Researcher: The target is a DUF3105 domain-containing protein from Myxococcia, possibly just one domain of it: MRWLVLVLAACGDSIGPRELHYDLGTCGVVDILDEEFGEHVPQATVIEWSTNPPASGPHFPLWAAWDRSYETLERGFWLHNAEHGAIILTYRCDEGCAPEIAQLEDVVRGFPVDPMCETPVKHRALVVNDPQLPDGVPFAAIAWGVTYAATCVDPVALAQFHRDFYARAPENFCADGAGLGGTPIE

The starting design is a 63-residue minibinder: REFTEKEEKILLMIKLEQALYARILRSGDPNASIDGALYGLFDSREEFEEAYKLKSEFIRRLQ

Structure prediction before any mutation:
């Protein structure tokens, strides 16, 4: 018992804030990245980020309306949502993934309602089609400065990612975003 | 709680950002300039960028 506690304490020290790259469940890996300066650039700007998917850096002046599922939304918009404390759940569907999209939307519905935010904003979360996700990464979750890259949808892992990283961005701002399409996640 | 001068500038930056965002949302301007107004709170670009990096940590301490 005492020896196992010392070993677990040493292993516990390798988990958490000091660990910048770790498995989260069996579907994916978290990477805690150096935060890049979040320059606001004009919407027509072609932005080159240091990672794929991006988790920080330059982005557009507008952000997207919260708590919606987007079949089309440029990275420059949802990266701004991440700067405001969002969790962005992304997918890339080469051959269709309607069941997985529904799972991601259900994950958002299960996030705690943020008492700081006023109706209709509840979760400050998005589900987004991201066709630029790398090959072999059909799913990702983004918080500012943090990526979770996954091969499958793991709702328990996504709930944990939310607990760990939600609202830890440079701004914690609930104001709803611009009307950029998408379907409400009710 | 008493804030340092740097922390006071970060608070002003957050308040100004929120006001600028509210204006930008109302206008819908895809090319709105935000950073120029924020630089005016600081003595240099380096001070501004340092404050930006520290915002996340500062906000977490307030929560």
């Amino acid at each position: 018992m005492r020896w196992l506690v010392l070993v677990l304490a040493a292993c516990g020290d390798s988990i958490g804030p000091r660990e910048l790259h770790y498995d989260l469940g069996t579907c994916g890996v978290v990477d805690i990245l150096d935060e890049e300066f979040g320059e606001h650039v004009p919407q027509a700007t072609v932005i080159e980020w240091s990672t794929n998917p991006p988790a920080s850096g330059p982005h557009f002046p507008l952000w997207a309306a919260w708590d919606r599922s987007y079949e089309t939304l440029e990275r420059g918009f949802w990266l701004h949502n991440a700067e405001h404390g969002a969790i962005i759940l992304t997918y890339r569907c080469d051959e269709g993934c309607a069941p997985e999209i529904a799972q991601l939307e259900d994950v958002v519905r299960g996030f705690p309602v943020d008492p700081m935010c006023e109706t209709p904003v509840k979760h400050r979360a998005l589900v987004v089609n991201d066709p630029q996700l790398p090959d072999g990464v059909p799913f990702a979750a983004i918080a500012w400065g943090v990526t979770y890259a996954a091969t499958c949808v793991d709702p328990v892992a996504l709930a944990q990612f939310h607990r760990d990283f939600y609202a830890r961005a440079p701004e914690n701002f609930c104001a709803d975003g611009a009307g950029l399409g998408g379907t409400p996640i009710e | 709680r008493e804030f340092t001068e740097k922390e006071e500038k970060i608070l002003l930056m957050i308040k100004l950002e929120q006001a600028l965002y509210a204006r930008i949302l109302r206008s819908g301007d895809p090319n709105a300039s935000i950073d120029g107004a924020l630089y005016g709170l600081f003595d240099s670009r380096e001070e501004f960028e340092e404050a930006y990096k520290l915002k996340s940590e500062f906000i977490r301490r307030l929560q």

Where do they meet?

Modeller: Mostly on target loops, around Glu35 to Gln43, Pro61 to Trp63 and Arg168 to Ala178, along with the helical His80, Glu83 and His84. The site mixes acidic, aromatic and proline residues, and the binder meets it with three helices and a loop. All structures and binding outcomes here are predictions, with no measurements behind them.

Researcher: The first round changes binder Ser56 to Ile and Gln63 to Met. Ser56, in helix 3, rests on target Pro170, while the terminal Gln63 grazes target Ala167 and Asn172. Is this variant predicted to be the better binder?

Modeller: No, it is predicted to be worse. It has no reliable placement on the target, so contacts cannot tell us which substitution is responsible.

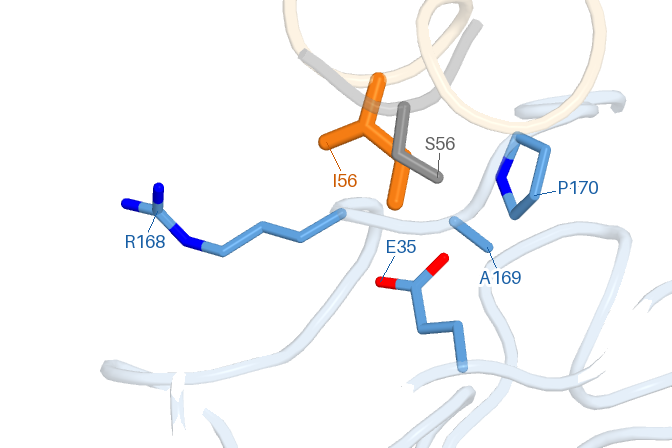
Binder Ser56 to Ile, with the old side chain gray, the new one orange, and target Glu35, Arg168, Ala169 and Pro170 blue. The close-ups each come from a single predicted structure, whose polar contacts are dashed; a bond that most other predictions lack is treated as absent in the text.

Researcher: Binder Tyr21, in helix 1, hydrogen bonds to target His40, His80 and Glu171 and nestles against Trp63, His84 and Phe173. Could Tyr21 to Lys cost the binder some of its grip?

Modeller: Yes, the predicted grip loosens greatly, and no convincing pose remains. A flexible, charged chain probably cannot replace a ring that fills an aromatic pocket and holds a hydroxyl toward polar partners.

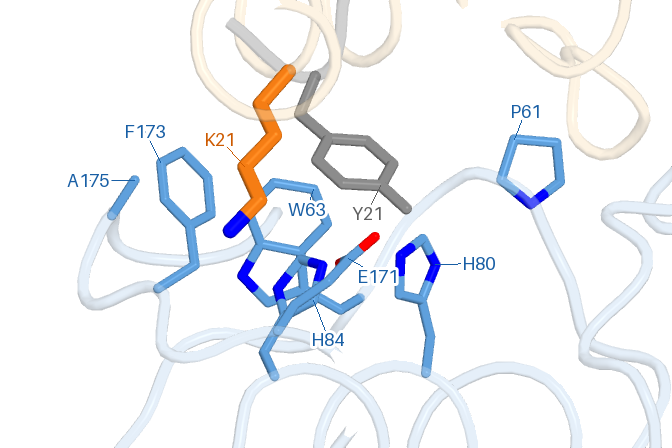
Binder Tyr21 to Lys, laid onto the parent's pose, among target Trp63, His80, His84, Glu171 and Phe173.

Researcher: Binder Pro30, in the loop after helix 1, lies against target Gln43, and their backbones hydrogen bond. Does Pro30 to Ala gain or lose affinity?

Modeller: Neither; predicted affinity is about the same, so the starting design remains the parent sequence. Alanine keeps both interactions, which suggests the proline ring itself is dispensable.

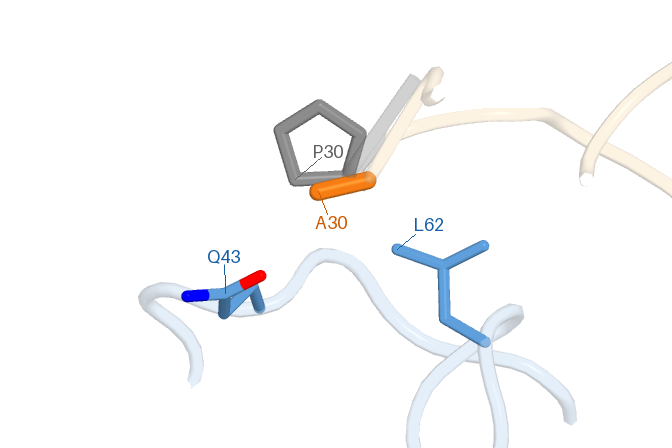
Binder Pro30 to Ala beside target Gln43 and Leu62.

Researcher: Binder Lys55, in helix 3, touches target Pro170 and forms a salt bridge with Glu171. Is Lys55 to Leu predicted to bind better?

Modeller: No, it is predicted to be far worse, with no dependable pose. Leucine can neither pair with a charge nor donate a side-chain hydrogen bond, which likely matters beside this acidic residue.

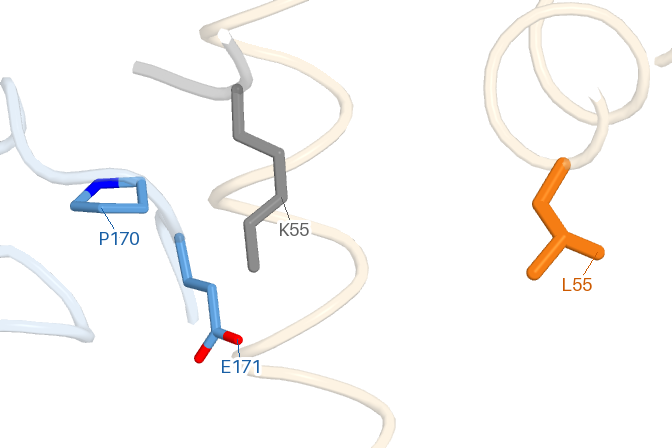
Binder Lys55 to Leu, laid onto the parent's pose, near target Pro170 and Glu171.

Researcher: Could binder Lys55 to Arg together with Ser56 to Arg weaken the grip? Both original residues touch target Pro170, and the lysine has that bridge to Glu171.

Modeller: No, the predicted grip tightens greatly, and this becomes the parent sequence. Arg55 trades the bridge for a hydrogen bond to the backbone of target Pro170 and lies against Pro170 and Glu171. Arg56 forms a salt bridge with target Glu35, bonds to the Arg168 backbone and contacts Ala169 and Pro170. Arginine's reach and hydrogen bond donors seem to suit these oxygens, though this round cannot divide the credit.

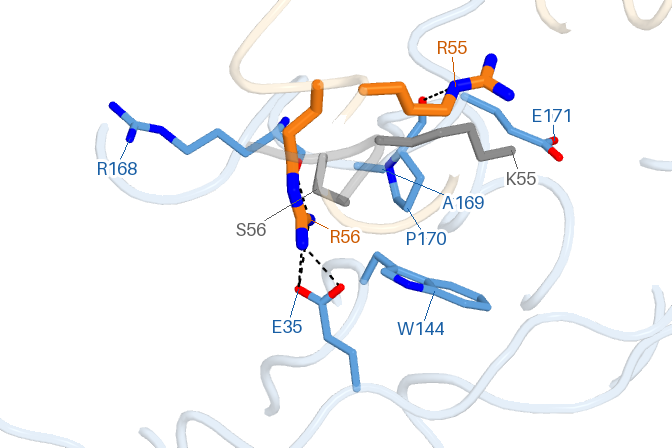
Binder Lys55 to Arg and Ser56 to Arg, with target Glu35, Trp144 and Arg168 through Glu171.

Researcher: Back at binder Pro30, still paired with target Gln43, does Pro30 to Trp gain or lose affinity against the new parent sequence?

Modeller: It loses a great deal of predicted affinity. Tryptophan settles against target Leu62 and Phe77, and the Gln43 interactions vanish. Its bulk probably displaces the loop, and nonpolar contacts gained elsewhere do not compensate.

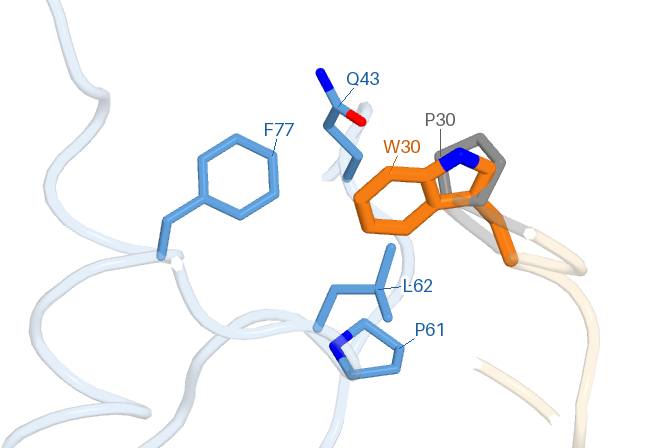
Binder Pro30 to Trp, with the old binder laid onto the new pose, near target Gln43, Pro61, Leu62 and Phe77.

Researcher: Next come binder Phe48 to Ile and Arg55 to His, both in helix 3. Phe48 leans on target Phe37, and Arg55 bonds to the target's Pro170 backbone. Is this predicted to be the better binder?

Modeller: No, it is predicted to be far worse, and its placement is uncertain. Losing the aromatic pairing could hurt, as could histidine's shorter reach, but the effects cannot be separated.

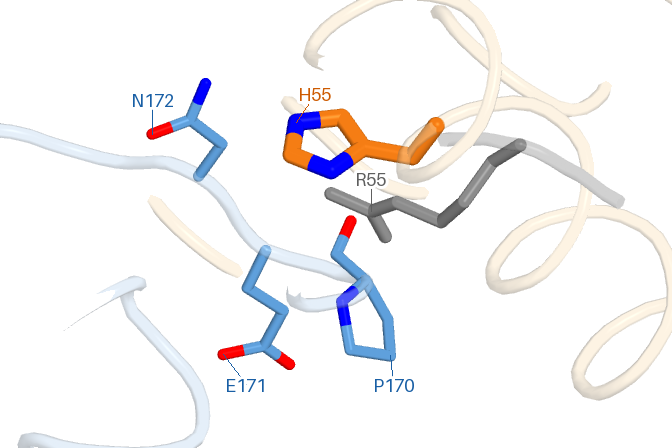
Binder Arg55 to His, laid onto the parent's pose, near target Pro170, Glu171 and Asn172.

Researcher: Binder Gln18, in helix 1, lies against target Phe173. Could Gln18 to Ala cost some grip?

Modeller: Yes, the modelled grip loosens sharply. Alanine still touches Phe173, so the contacts alone do not explain it. Perhaps the longer glutamine covers more of the ring.

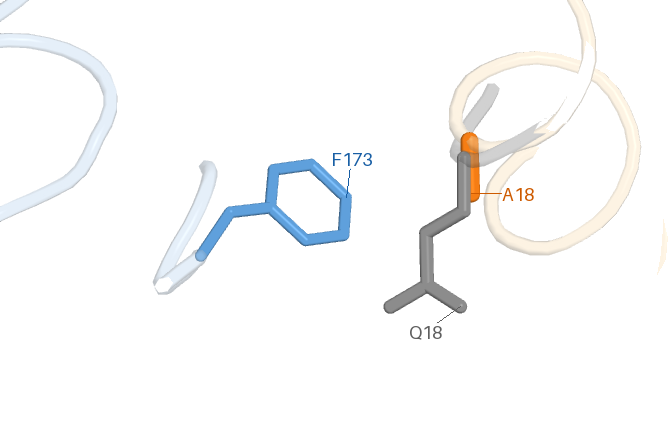
Binder Gln18 to Ala beside target Phe173.

Researcher: Binder Glu17, in helix 1, touches the like-charged target Glu171, and binder Pro30 meets target Gln43. Does combining Glu17 to Asp with Pro30 to Gly gain or lose affinity?

Modeller: It loses predicted affinity. Asp17 stays near Glu171's charge without packing against it, and Gly30 keeps the backbone bond but loses the packing on Gln43. Binder Arg55 gains a bridge to target Glu171, yet reduced packing at either position, or a floppier loop, may outweigh that.

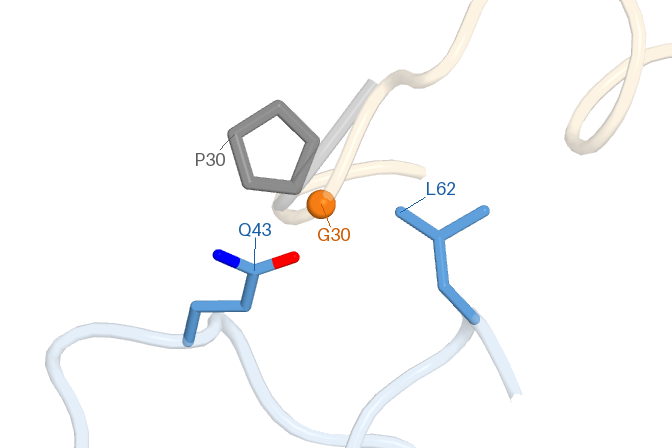
Binder Pro30 to Gly beside target Gln43 and Leu62.

Researcher: Binder Ile34, in helix 2, sits against target His40. Is Ile34 to Trp predicted to bind better?

Modeller: No, it is predicted to be far worse, without a trustworthy pose. The indole is probably too large for the space beside His40.

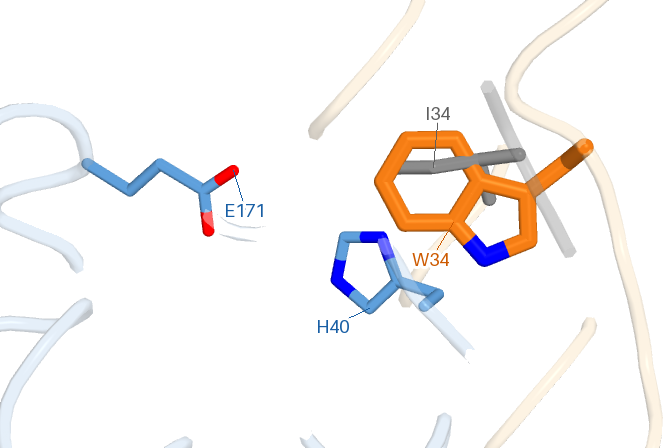
Binder Ile34 to Trp, laid onto the parent's pose, near target His40 and Glu171.

Researcher: Binder Leu25, in helix 1, contacts target Trp63, Gly177 and Ala178. Could Leu25 to Ile loosen the grip?

Modeller: No, the predicted grip tightens, and Ile25 joins the parent sequence. It touches the same residues, so its branching may simply fit this nonpolar patch better. Elsewhere, binder Tyr52 gains a hydrogen bond to target Glu171, while binder Arg55 stops packing against that glutamate.

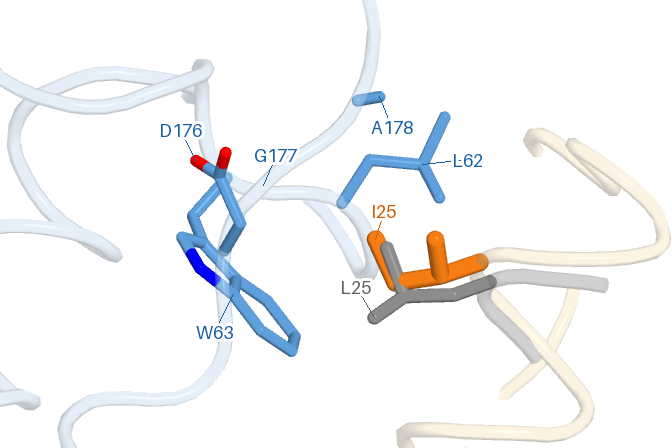
Binder Leu25 to Ile, with target Leu62, Trp63, Asp176, Gly177 and Ala178.

Researcher: Returning to binder Ile34, against target His40, does Ile34 to Thr gain or lose affinity?

Modeller: It loses much of its predicted affinity. Threonine hydrogen bonds to His40 in place of the packing, and binder Tyr52 loses its hold on target Glu171. Taken with tryptophan, this suggests a need for a medium-sized nonpolar side chain.

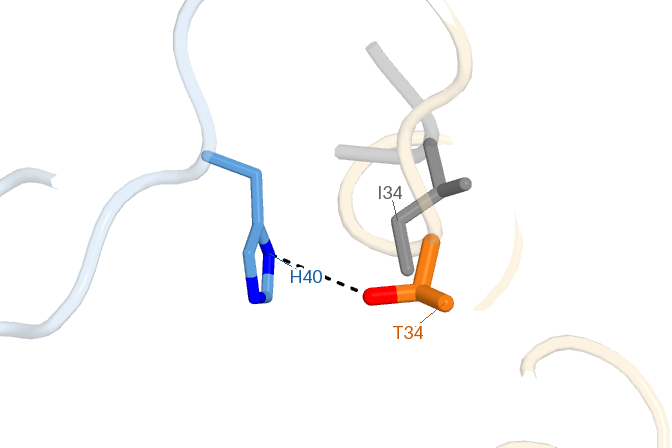
Binder Ile34 to Thr beside target His40.

Researcher: Now take binder Arg45 to Lys with Arg55 to Val. Arg45, in helix 3, has no consistent target contact, while Arg55 bonds to the backbone of target Pro170. Is the pair predicted to bind better?

Modeller: No, it is predicted to be far worse, with no settled pose. Valine cannot make arginine's hydrogen bond, making it the likelier cause, although neither substitution is tested alone.

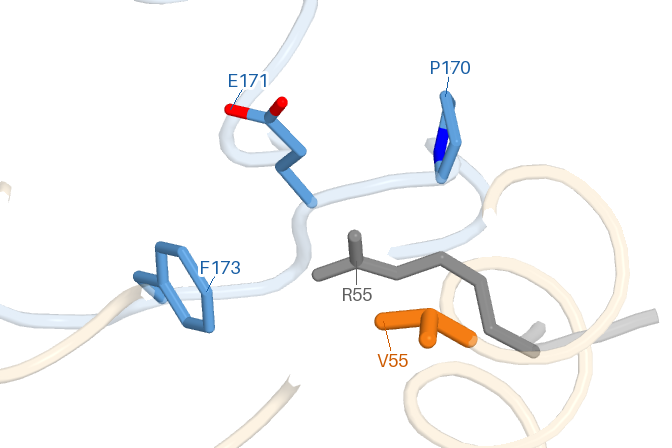
Binder Arg55 to Val, laid onto the parent's pose, near target Pro170, Glu171 and Phe173.

Researcher: Could binder Tyr21 to Thr with Arg55 to Met cost some grip? The tyrosine occupies the target's histidine-lined pocket, and the arginine holds its Pro170 backbone.

Modeller: Yes, the computed grip is far weaker, and the binder cannot be placed reliably. Threonine is probably too short for the pocket, and methionine offers length without a donor. Either could account for the loss.

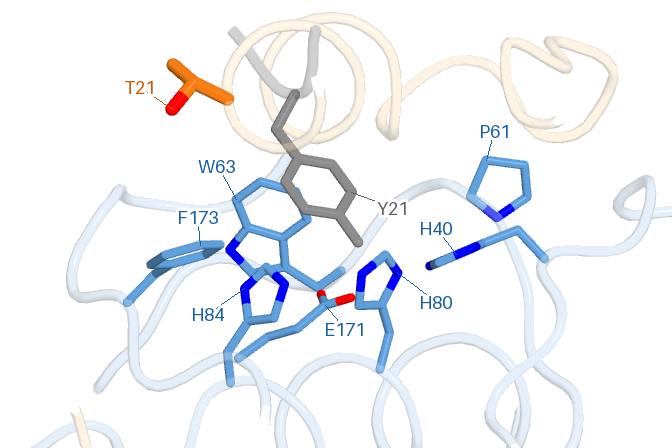
Binder Tyr21 to Thr, laid onto the parent's pose, among target His40, Trp63, His80, His84, Glu171 and Phe173.

Researcher: Binder Arg56 pairs with target Glu35, bonds to the Arg168 backbone and touches Pro170. Does Arg56 to Phe gain or lose affinity?

Modeller: Predicted affinity drops steeply. The ring lies along target Ala167, Arg168 and Ala169, but the salt bridge and hydrogen bond are gone. Packing alone apparently cannot replace them.

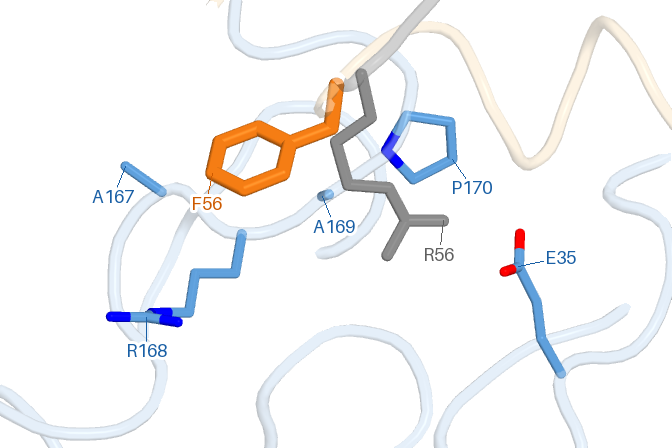
Binder Arg56 to Phe, with target Glu35 and Ala167 through Pro170.

Researcher: Binder Asp29, in the loop, only brushes target Pro61 and Leu62. Is Asp29 to Thr predicted to be the better binder?

Modeller: No, it is predicted to be far worse. Threonine makes no lasting target contact, binder Pro30 loses its backbone bond to target Gln43, and binder Tyr52 lets go of target Glu171. Aspartate may help by shaping the loop, as it often does in turns.

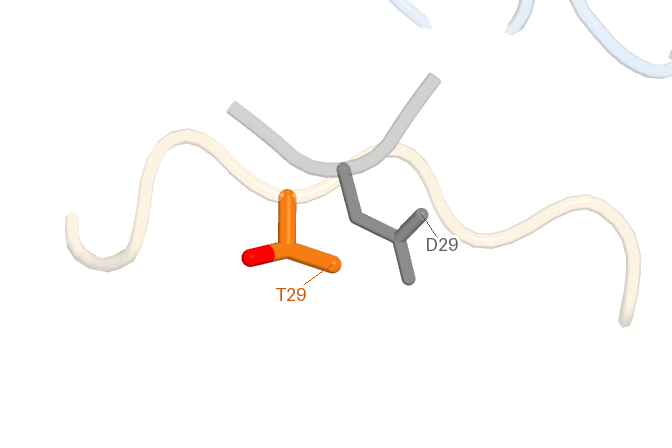
Binder Asp29 to Thr, with no target residue close enough to be drawn.

Researcher: Binder Tyr39, in helix 2, makes only glancing contact with target Phe37. Could Tyr39 to Val cost some grip?

Modeller: No, the predicted grip tightens, and Val39 enters the parent sequence. It has no persistent target contact, so the interface contacts leave this gain unexplained.

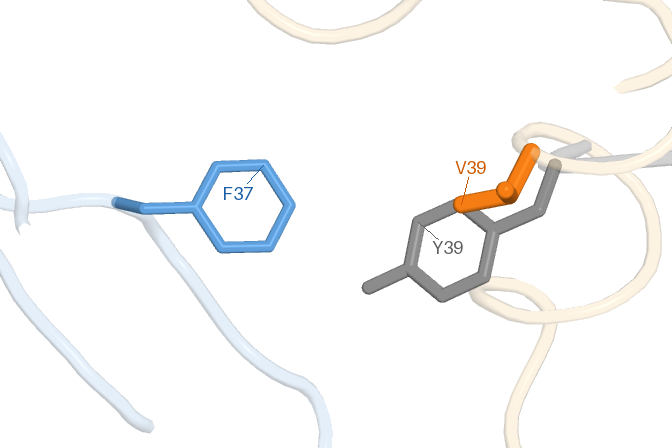
Binder Tyr39 to Val near target Phe37.

Researcher: Binder Arg55 still bonds to the backbone of target Pro170. Does reverting Arg55 to Lys gain or lose affinity?

Modeller: It loses predicted affinity. Lysine touches target Pro170 and restores the Glu171 salt bridge, but the backbone bond goes. Binder Glu17 and Tyr52 also lose their packing on Glu171, and Tyr52 its hydrogen bond there. This isolates a benefit of Arg55, perhaps because it holds the backbone while leaving Glu171 available to its neighbours.

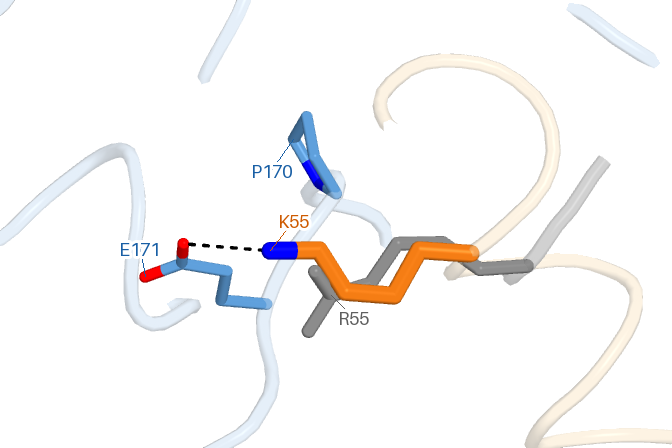
Binder Arg55 to Lys beside target Pro170 and Glu171.

Researcher: Which design comes out best overall?

Modeller: The one carrying Leu25 to Ile, Tyr39 to Val, Lys55 to Arg and Ser56 to Arg. It is predicted to bind far better than the start, with a confidently modelled interface. Its sequence is: REFTEKEEKILLMIKLEQALYARIIRSGDPNASIDGALVGLFDSREEFEEAYKLRREFIRRLQ

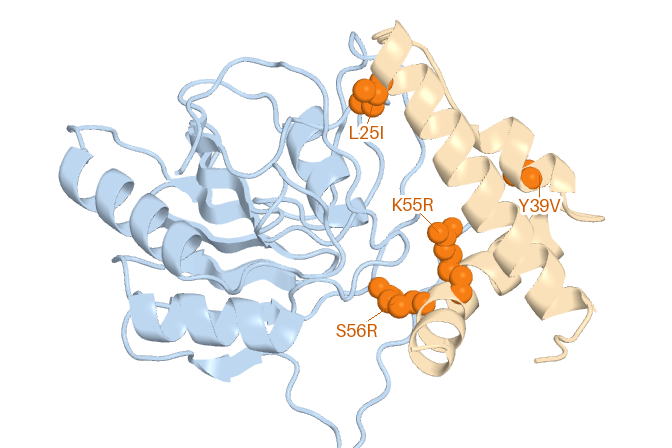
The whole final complex, with the target pale blue, the binder pale orange and side chains that differ from the start as orange spheres.

Researcher: What does this target want from a binder?

Modeller: The predictions favor tyrosine at binder position 21, filling the aromatic pocket and bonding to target His40, His80 and Glu171. Around it they favor binder Gln18 against target Phe173, isoleucine at 25 against target Trp63, and a medium-sized nonpolar residue at 34 against target His40. On helix 3, they favor arginines at 55 and 56, reaching the target's Pro170 and Arg168 backbones and its Glu35.

The modelled interface also keeps binder Phe48 and Tyr52 against target Phe37, with Tyr52 bonding to target Glu83 and Glu171, and binder Asp35 bonding to target His40, though none of these is varied alone. In the binder's loop, Asp29 and a compact proline or alanine at 30 appear to preserve the backbone bond to target Gln43.

The predictions argue against bulky rings at 30 or 34, a small polar residue at 34, trimming 18 to alanine, removing the ring at 21, and nonpolar replacements at 55 or 56. They also caution against treating a residue as free to change just because it hardly touches the target.